# Reviewing a minibinder against ATP synthase subunit F

The surface that the starting binder covers on its target, ATP synthase subunit F from an Oscillospiraceae bacterium, is a largely hydrophobic stretch of strands and a short helix, bordered by a polar loop. The 94-residue binder lays the second and third of its three helices across it. All structures and outcomes here are computed, and none reflects a measured affinity.

Target sequence: MKIKLLTSRTDASIGLRLAGVETVLVRTADQAVKAIEELRSQQDTGLLLITAEMENWCAEQLAAIRKNGRPLVTSVPDSKNGFNQSDTISDYIKNAIGIQID

Starting binder: SDEEIKKVFELVVELNELLDKFVKSGKDEGSELADDIRFFKKTLDIVRQDLLKRLKENPDKSEQIVEALEEFIKKFTPGLGYWKEVLEKILEEN

The predicted pose of the binder on its target:
Amino acid sequence: MKIKLLTSRTDASIGLRLAGVETVLVRTADQAVKAIEELRSQQDTGLLLITAEMENWCAEQLAAIRKNGRPLVTSVPDSKNGFNQSDTISDYIKNAIGIQID
Amino acid sequence: SDEEIKKVFELVVELNELLDKFVKSGKDEGSELADDIRFFKKTLDIVRQDLLKRLKENPDKSEQIVEALEEFIKKFTPGLGYWKEVLEKILEEN
Repeated sequence: MKIKLLTSRTDASIGLRLAGVETVLVRTADQAVKAIEELRSQQDTGLLLITAEMENWCAEQLAAIRKNGRPLVTSVPDSKNGFNQSDTISDYIKNAIGIQID
Repeated sequence: SDEEIKKVFELVVELNELLDKFVKSGKDEGSELADDIRFFKKTLDIVRQDLLKRLKENPDKSEQIVEALEEFIKKFTPGLGYWKEVLEKILEEN
């Protein structure tokens, strides 16, 4: 499976592109809709990362994906100002080690 | 796997230490590099937390969610290593 980022923001795409996440940079709602439809037809995407503007541009397509449950959709930040609180490495370790297996 | 998650934690700790040194060195001024690295880290934390939350709340979909988490970690580990090497190289030239 693949992980893809769909975003209108260049700053969101640069770091993830360097990590090897396939990024789709779109500038208009029409481009975003076409990108989502292509992702759905290929069926190789397991995790779709989106930035906030995609919720407005592709609301119907995202709703259908979320109802289907495939791919998994995760919203990621498109602004550094809204996330000034630092997460600590100890919190990540606690979550990874302390997860209760059902 | 839990071991892969712990490896990512070790890399994130090392990257945080190098990022702090980079900022204190003053080389961050006029550069977007530290901001790009912070954005990368924030994205990692948000996706990690979302997938772990989904795993806890949706046990009947755990295989799909675990696969997504493992693939995410696999993609992010080389990126963490890359940024670590970049910062190490910059700091060694001081």

Each design is built on and compared with the parent sequence, meaning the best design up to that point.

## Design 1: positions 9, 51 and 75

The substitutions are F to L at position 9, L to A at 51 and K to G at 75. Binder L51 rests against target L47 and binder K75 against target I3, while F9 has no consistent partner.

The prediction flags a possible large loss of affinity, so the parent stays. The binder cannot be placed reliably. A smaller hydrophobic side chain and a helix-weakening glycine could each contribute.

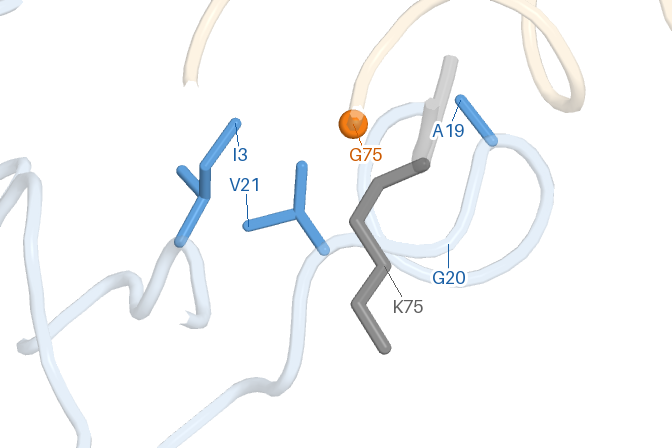
K to G at position 75 near target I3, A19 and V21, with the old residue gray, the new one orange and target residues blue. Each close-up shows one of several predicted models, with close polar atoms joined by dashes; the discussion ignores those that don't recur across predictions.

## Design 2: position 68

The substitution is A to V at position 68, in helix 3, where alanine only grazes target M1 and L72.

Computed against the parent, the outcome is positive for binding, and V68 is carried forward. Valine sits against target M1, G46, L47 and L72, probably filling a hydrophobic hollow too large for alanine. Nearby, binder Q64 gains target R70, while binder L51 gives up target L47.

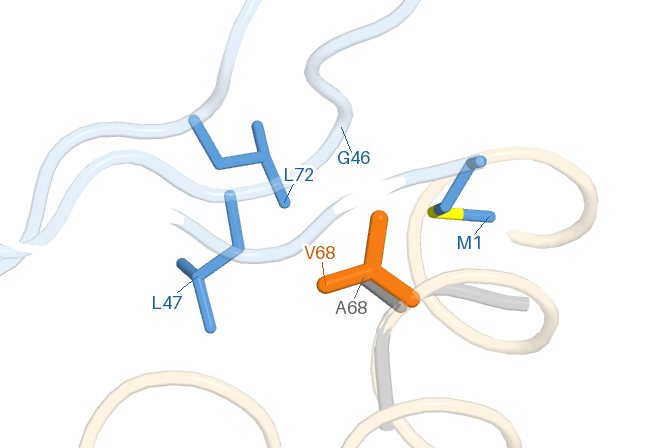
A to V at position 68, with target M1, G46, L47 and L72.

## Design 3: positions 39, 43 and 52

Helix 2 takes F to Y at position 39, T to V at 43 and L to Q at 52. Binder F39 contacts target A12, P77 to S79 and F83; binder T43 meets target L16 and V76; L52 has no regular partner.

The variant's predicted grip is tighter, and all three substitutions join the parent. Y39 reaches target L16 and hydrogen-bonds to the backbone of target P77, V43 keeps threonine's neighbors, and Q52 stays off the interface. The added hydrogen bond and valine's better match to nonpolar surroundings are plausible causes, though neither is tested alone.

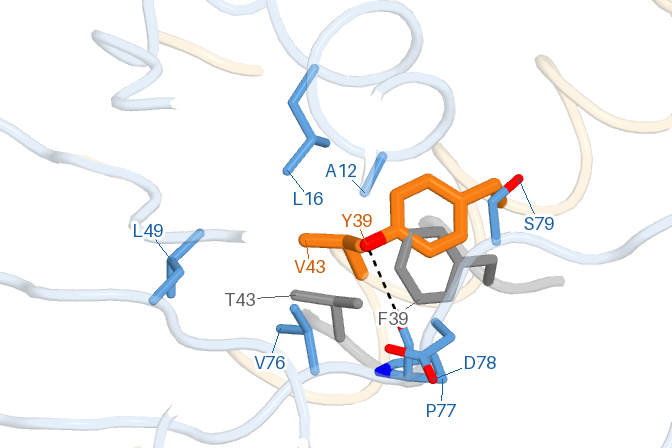
F to Y at position 39 and T to V at 43, with target L16, V76, P77 and S79.

## Design 4: positions 28, 50 and 67

This design combines D to Y at position 28, D to N at 50 and E to K at 67. Binder D50 hydrogen-bonds to target T74, binder E67 touches target M1, and D28 makes no lasting contact.

The modeled complex suggests much looser binding, and the parent stands. No dependable binding geometry emerges. Disturbing the bond to target T74 may matter, as may removing three negative charges together.

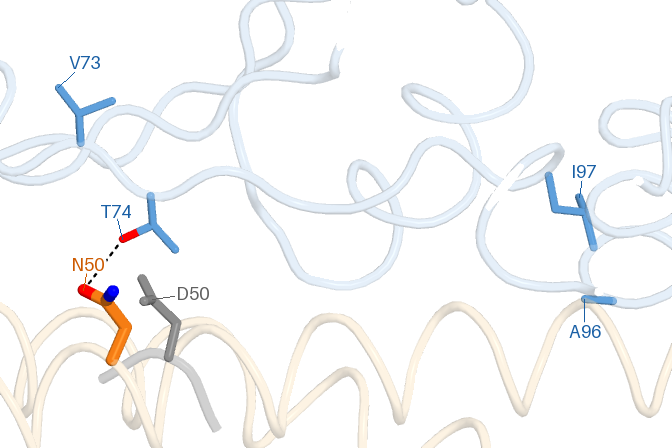
D to N at position 50, with target V73, T74, A96 and I97.

## Design 5: positions 35, 38 and 75

The substitutions are D to S at position 35, R to Q at 38 and K to F at 75. Binder D35 brushes target K80, binder K75 lies against target I3, and R38 has no consistent partner.

Predicted recognition of the target is poorer than in the parent, which is retained. S35 meets target K80, Q38 grazes target F83, and F75 covers target I3 and G20. However, the binder shifts, parting its E67 from target M1 and its F76 from target A19, which may outweigh those gains.

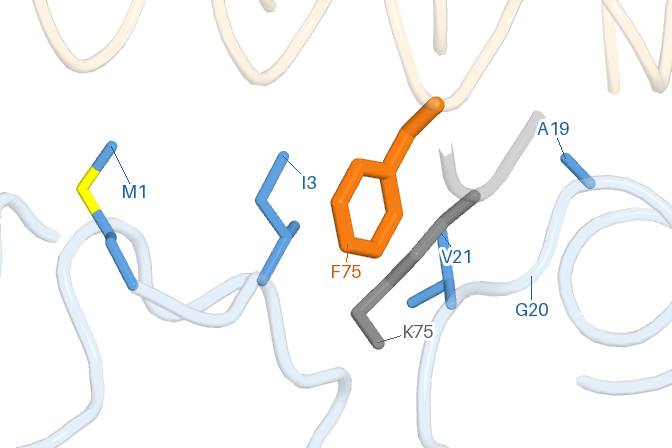
K to F at position 75, with target M1, I3 and G20.

## Design 6: position 67

E to G at position 67 removes a side chain that leans on target M1.

The prediction flags this as possibly neutral for affinity, and the parent keeps E67. Glycine hardly reaches target M1, suggesting that the glutamate's contact contributes little.

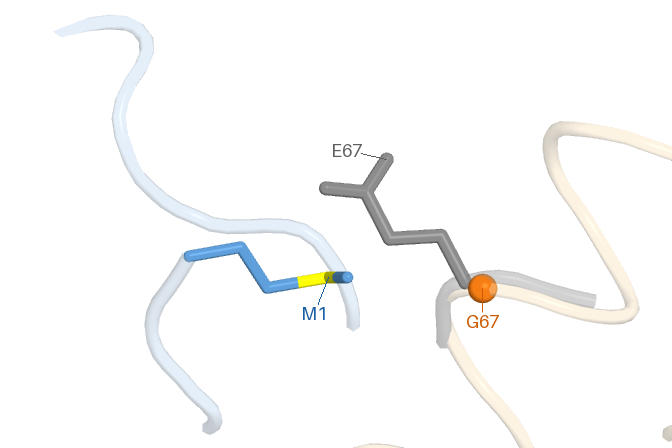
E to G at position 67, beside target M1.

## Design 7: position 40

F to Y at position 40 adds a hydroxyl to a ring that contacts target A19.

The modeled grip is about as tight as before, so F40 stays. Tyrosine touches target G15 as well as A19. The site apparently accepts either ring, with no clear benefit from the hydroxyl.

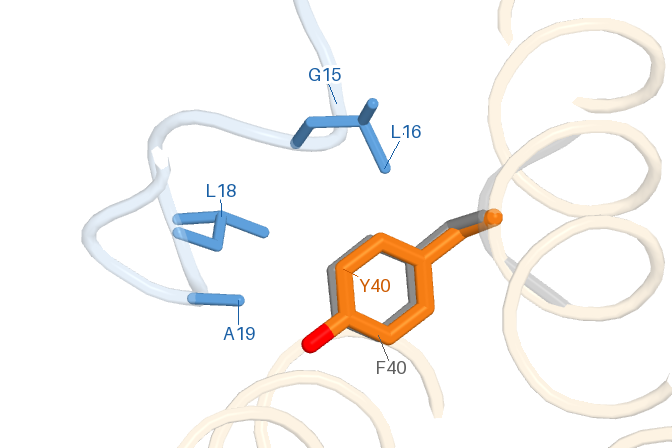
F to Y at position 40, with target G15, L16, L18 and A19.

## Design 8: positions 46, 54 and 76

This design makes I to Q at position 46, R to I at 54 and F to Y at 76. Binder I46 contacts target P77 and Y92. R54 lies against target L72 and hydrogen-bonds to the target's V73 backbone, while F76 covers target L16, A19 and V21.

The computed outcome is strongly negative for binding, leaving the parent in place. The binder's placement becomes uncertain. Lost hydrogen bonding and polar groups in hydrophobic sites are both reasonable suspects.

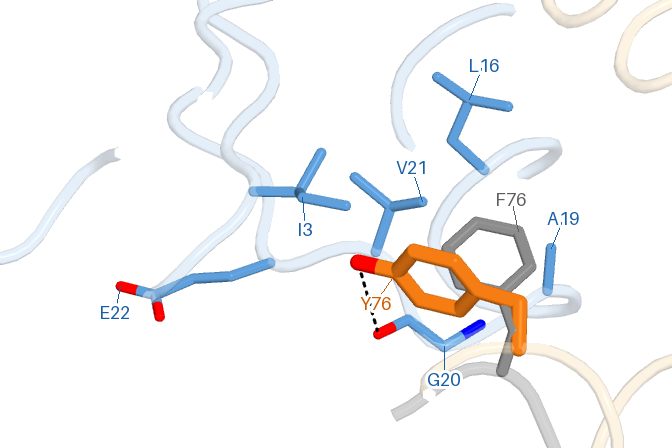
F to Y at position 76, with target I3, L16, A19 and V21.

## Design 9: positions 26, 41 and 45

The substitutions are G to Y at position 26, K to I at 41 and D to N at 45. None of the original residues consistently touches the target.

The modeled complex suggests tighter binding, and this becomes the parent sequence. Y26, in helix 1, reaches target I99, while I41 and N45 stay off the interface. The binder shifts: its F22 meets target I97, and its E32 forms backbone hydrogen bonds with target N81 and Y92. Some contacts with target A12, L18 and A19 lapse. Engaging the target's C-terminal region likely helps, but no single substitution can be credited.

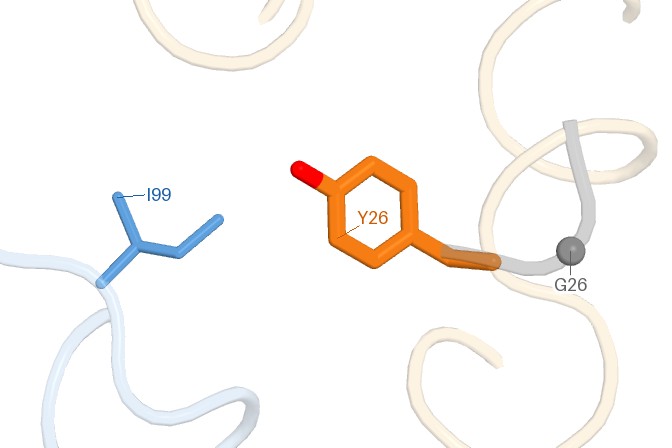
G to Y at position 26, beside target I99.

## Design 10: position 16

N to Q at position 16 lengthens a helix 1 residue with no regular target contact.

Recognition is predicted to be poorer, and N16 stays. Glutamine skims target Y92 and A96, and the binder moves, losing its F22 and Y26 contacts and the hydrogen bond from its D36 to target N81. The extra length may crowd the target's C-terminal helix.

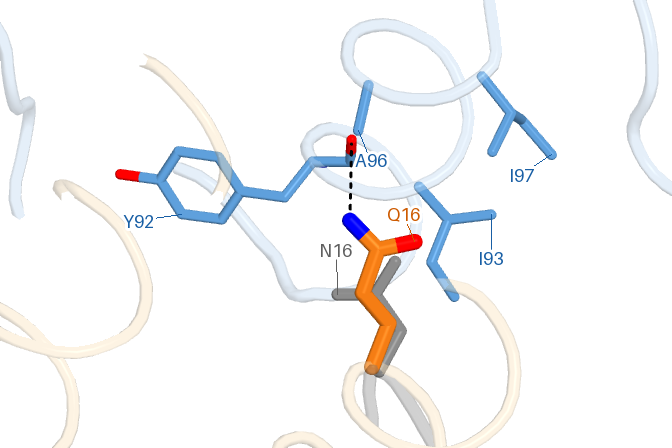
N to Q at position 16, with target Y92, I93, A96 and I97.

## Design 11: position 31

S to V at position 31 alters a helix 2 residue that has no lasting target partner.

The prediction flags a possible affinity loss, so the parent is unchanged. Valine also stays off the target, yet the binder shifts, releasing its F22 and Y26 contacts and its E32 bond to target N81. Local contacts do not explain this.

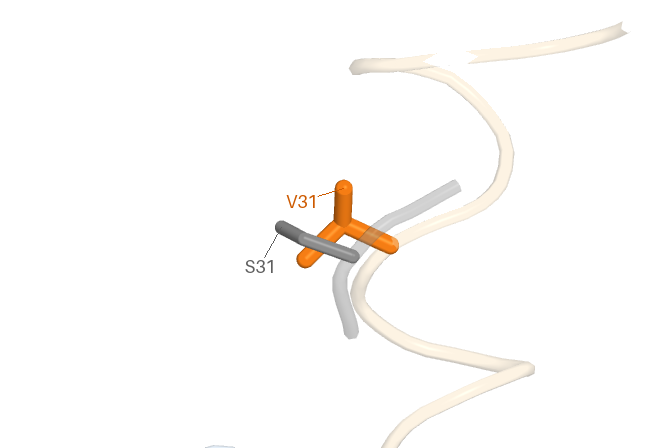
S to V at position 31, with no target residue close enough to draw.

## Design 12: positions 36, 39 and 43

The substitutions are D to N at position 36, Y to T at 39 and V to L at 43. Binder D36 hydrogen-bonds to target N81 and Y92, Y39 spans target L16 and P77 to S79, and V43 meets target L16 and V76.

Computed against the parent, the outcome is strongly negative for binding, and none is kept. N36 and T39 merely brush target K80, L43 retains valine's partners, and the binder changes position. Losing the hydrogen bonds and ring contacts around the target loop is the likely cost.

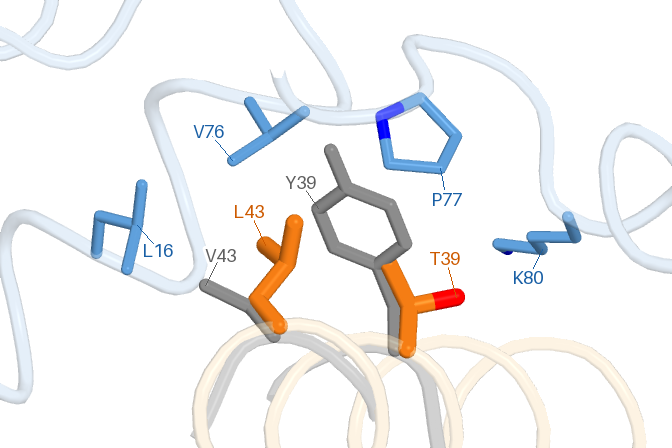
Y to T at position 39 and V to L at 43, with target L16, V76, P77 and K80.

## Design 13: positions 72, 86 and 89

Helix 3 takes F to L at position 72, V to P at 86 and K to P at 89. Binder F72 contacts target I3, V86 contacts target I93 and I101, and K89 grazes target I101 and D102.

The predicted grip is looser, and the parent stands. L72 still meets target I3, but neither proline holds a contact, and the binder shifts. The prolines probably distort the helix, since they lack the backbone NH it relies on.

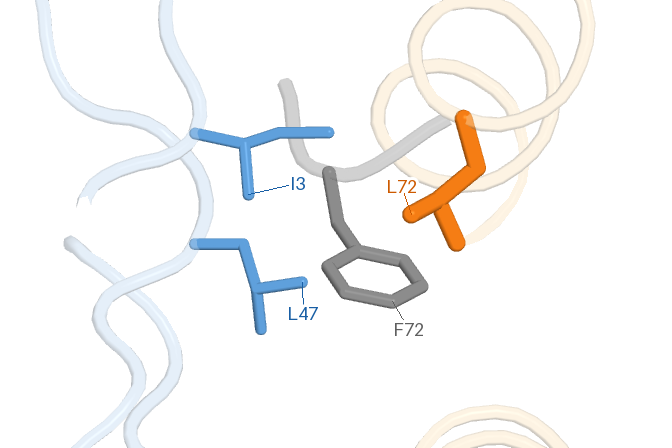
F to L at position 72, with target I3 and L47.

## Design 14: positions 35, 40 and 72

This design combines D to Q at position 35, F to M at 40 and F to A at 72. Binder D35 skims target K80 and N81, F40 rests on target G15, and F72 on target I3.

The modeled complex suggests looser binding, so the parent stays. Q35 meets target K80 and M40 meets target L18 and A19, while A72 scarcely reaches target I3. Binder F22 and Y26 disengage as the complex rearranges. Removing either aromatic ring could be responsible.

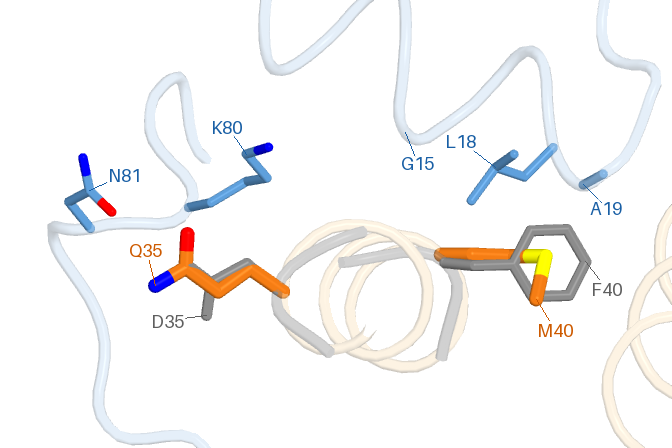
F to M at position 40 and D to Q at 35, with target G15, L18, A19, K80 and N81.

## Design 15: positions 40, 46 and 50

The substitutions are F to Y at position 40, I to A at 46 and D to P at 50. The old residues contact target G15, P77 and T74, respectively.

Predicted recognition is far poorer, and the parent is retained. Y40 covers target G15 and A19, but A46 and P50 make only glancing contacts, and the shifted binder lacks the hydrogen bond to target T74. Since Y40 is tolerated in design 7, albeit in an earlier parent, suspicion falls on the alanine and the mid-helix proline.

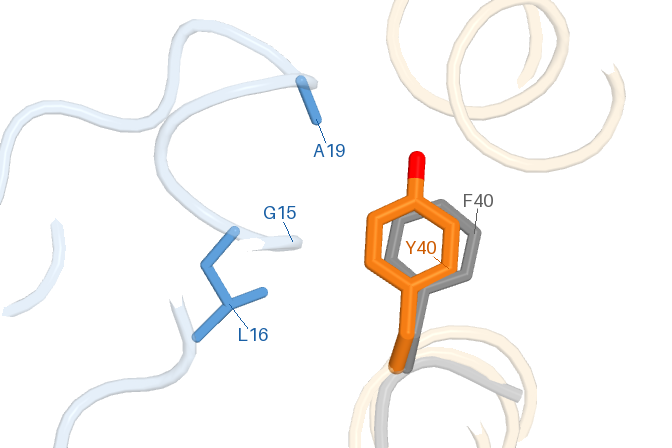
F to Y at position 40, with target G15, L16 and A19.

## Design 16: positions 26, 29 and 32

This design makes Y to E at position 26, E to V at 29 and E to N at 32. Binder Y26 contacts target I99, E29 grazes target A96 and I97, and E32 makes backbone hydrogen bonds with target N81 and Y92.

The prediction flags a possible affinity loss, and none is carried forward. The binder moves, no new residue holds a contact, and binder F22 leaves target I97. Charged glutamate is presumably a poor partner for target I99, although its effect is not isolated.

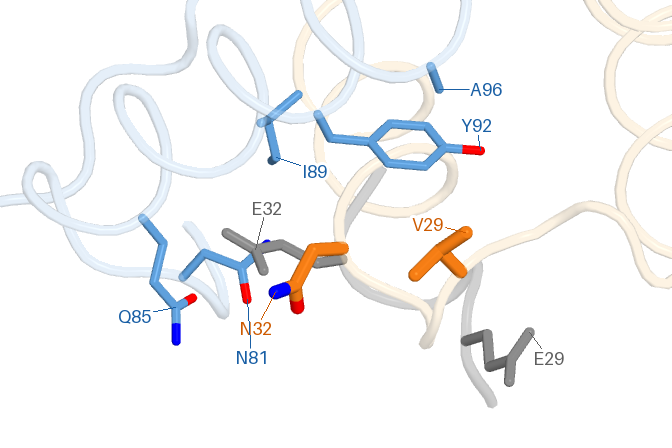
E to N at position 32 and E to V at 29, with target N81, Y92 and A96.

## Design 17: position 13

V to L at position 13 enlarges a helix 1 residue with no consistent target contact.

The computed outcome is negative for binding, so V13 stays. Leucine brushes target I93, while binder V86 loses target I93 and I101, and binder E32 loses its bond to target Y92. The added bulk may interfere with neighboring contacts.

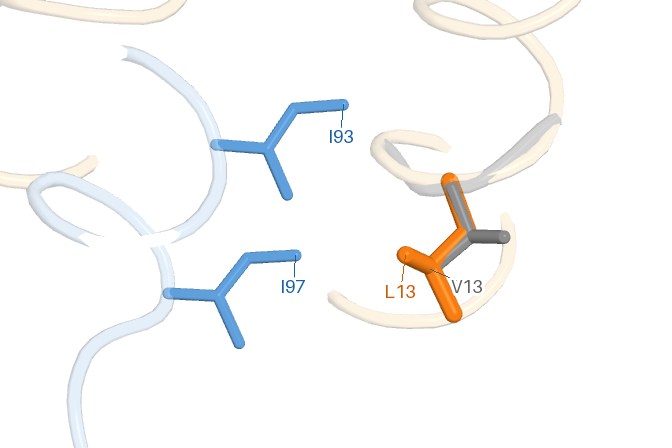
V to L at position 13, with target I93 and I97.

## Design 18: position 40

F to V at position 40 replaces the ring lying over target G15.

The predicted grip is much looser, and F40 stays. Valine touches target G15, L16 and A19, but the binder resettles, losing its F22 and Y26 contacts and its E32 bond to target N81. Given the earlier tolerance of tyrosine, a large ring may set the spacing that those contacts need.

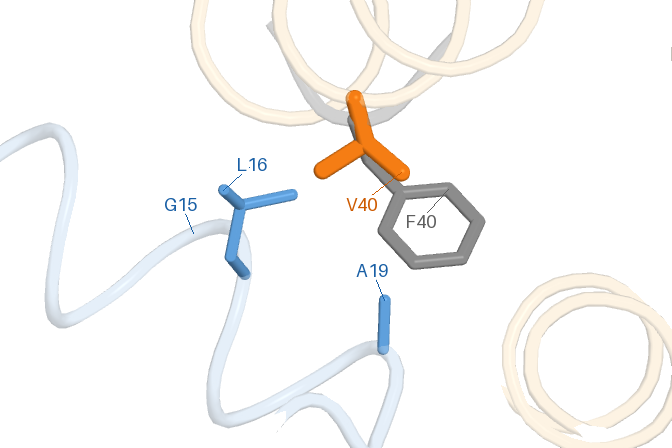
F to V at position 40, with target G15, L16 and A19.

## Design 19: positions 26, 54 and 75

The substitutions are Y to M at position 26, R to Y at 54 and K to W at 75. Binder Y26 contacts target I99, R54 touches target L72 and bonds to the target's V73 backbone, and K75 meets target I3.

The modeled complex suggests much looser binding, and the parent stands. In the shifted complex, M26 has no regular partner, Y54 keeps target L72 without the hydrogen bond, and W75 covers target I3 and G20. The losses at 26 and 54 may contribute, as may the bulk at 75.

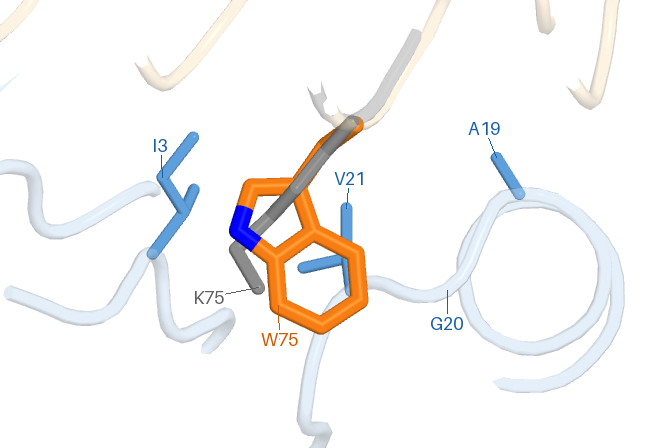
K to W at position 75, with target I3, A19, G20 and V21.

## What the predictions favor

Design 9 is the best overall, with a confidently modeled interface and far better predicted binding than the start. It carries the new residues Y26, Y39, I41, V43, N45, Q52 and V68.

Final binder: SDEEIKKVFELVVELNELLDKFVKSYKDEGSELADDIRYFIKVLNIVRQDLQKRLKENPDKSEQIVEVLEEFIKKFTPGLGYWKEVLEKILEEN

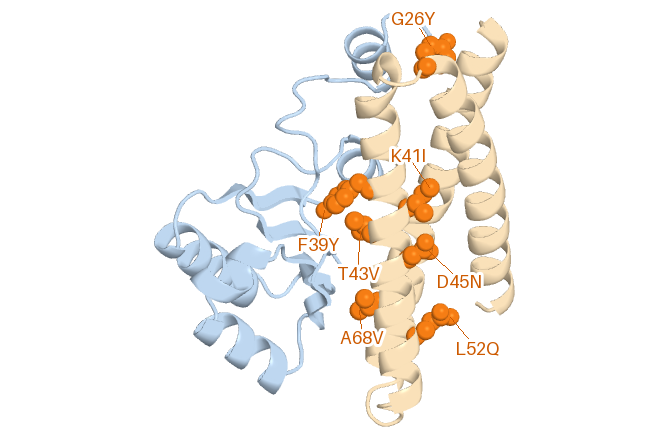
The final complex, with the target pale blue, the binder pale orange and side chains that differ from the start as orange spheres.

The predictions favor a hydrophobic center. Valine at binder position 68, against target M1, L47 and L72, is the only improvement isolated by a single substitution. Position 40 favors an aromatic ring over target G15. Nonpolar binder residues V43, I46, F72 and F76 complete this face, though their support comes from combined substitutions.

The favored models also place hydrogen-bonding side chains along helix 2: D36 to target N81 and Y92, Y39 to the target's P77 backbone, D50 to target T74, and R54 to the target's V73 backbone. Binder F22, Y26 and V86 add hydrophobic contacts with the target's C-terminal isoleucines, and these are easily lost through changes elsewhere.

The predictions disfavor valine at 40 and the larger residues tried at 13, 16 and 31. With less certainty, they also argue against helix prolines, glycine or bulky aromatics at 75, and replacing the hydrogen-bonding side chains of helix 2.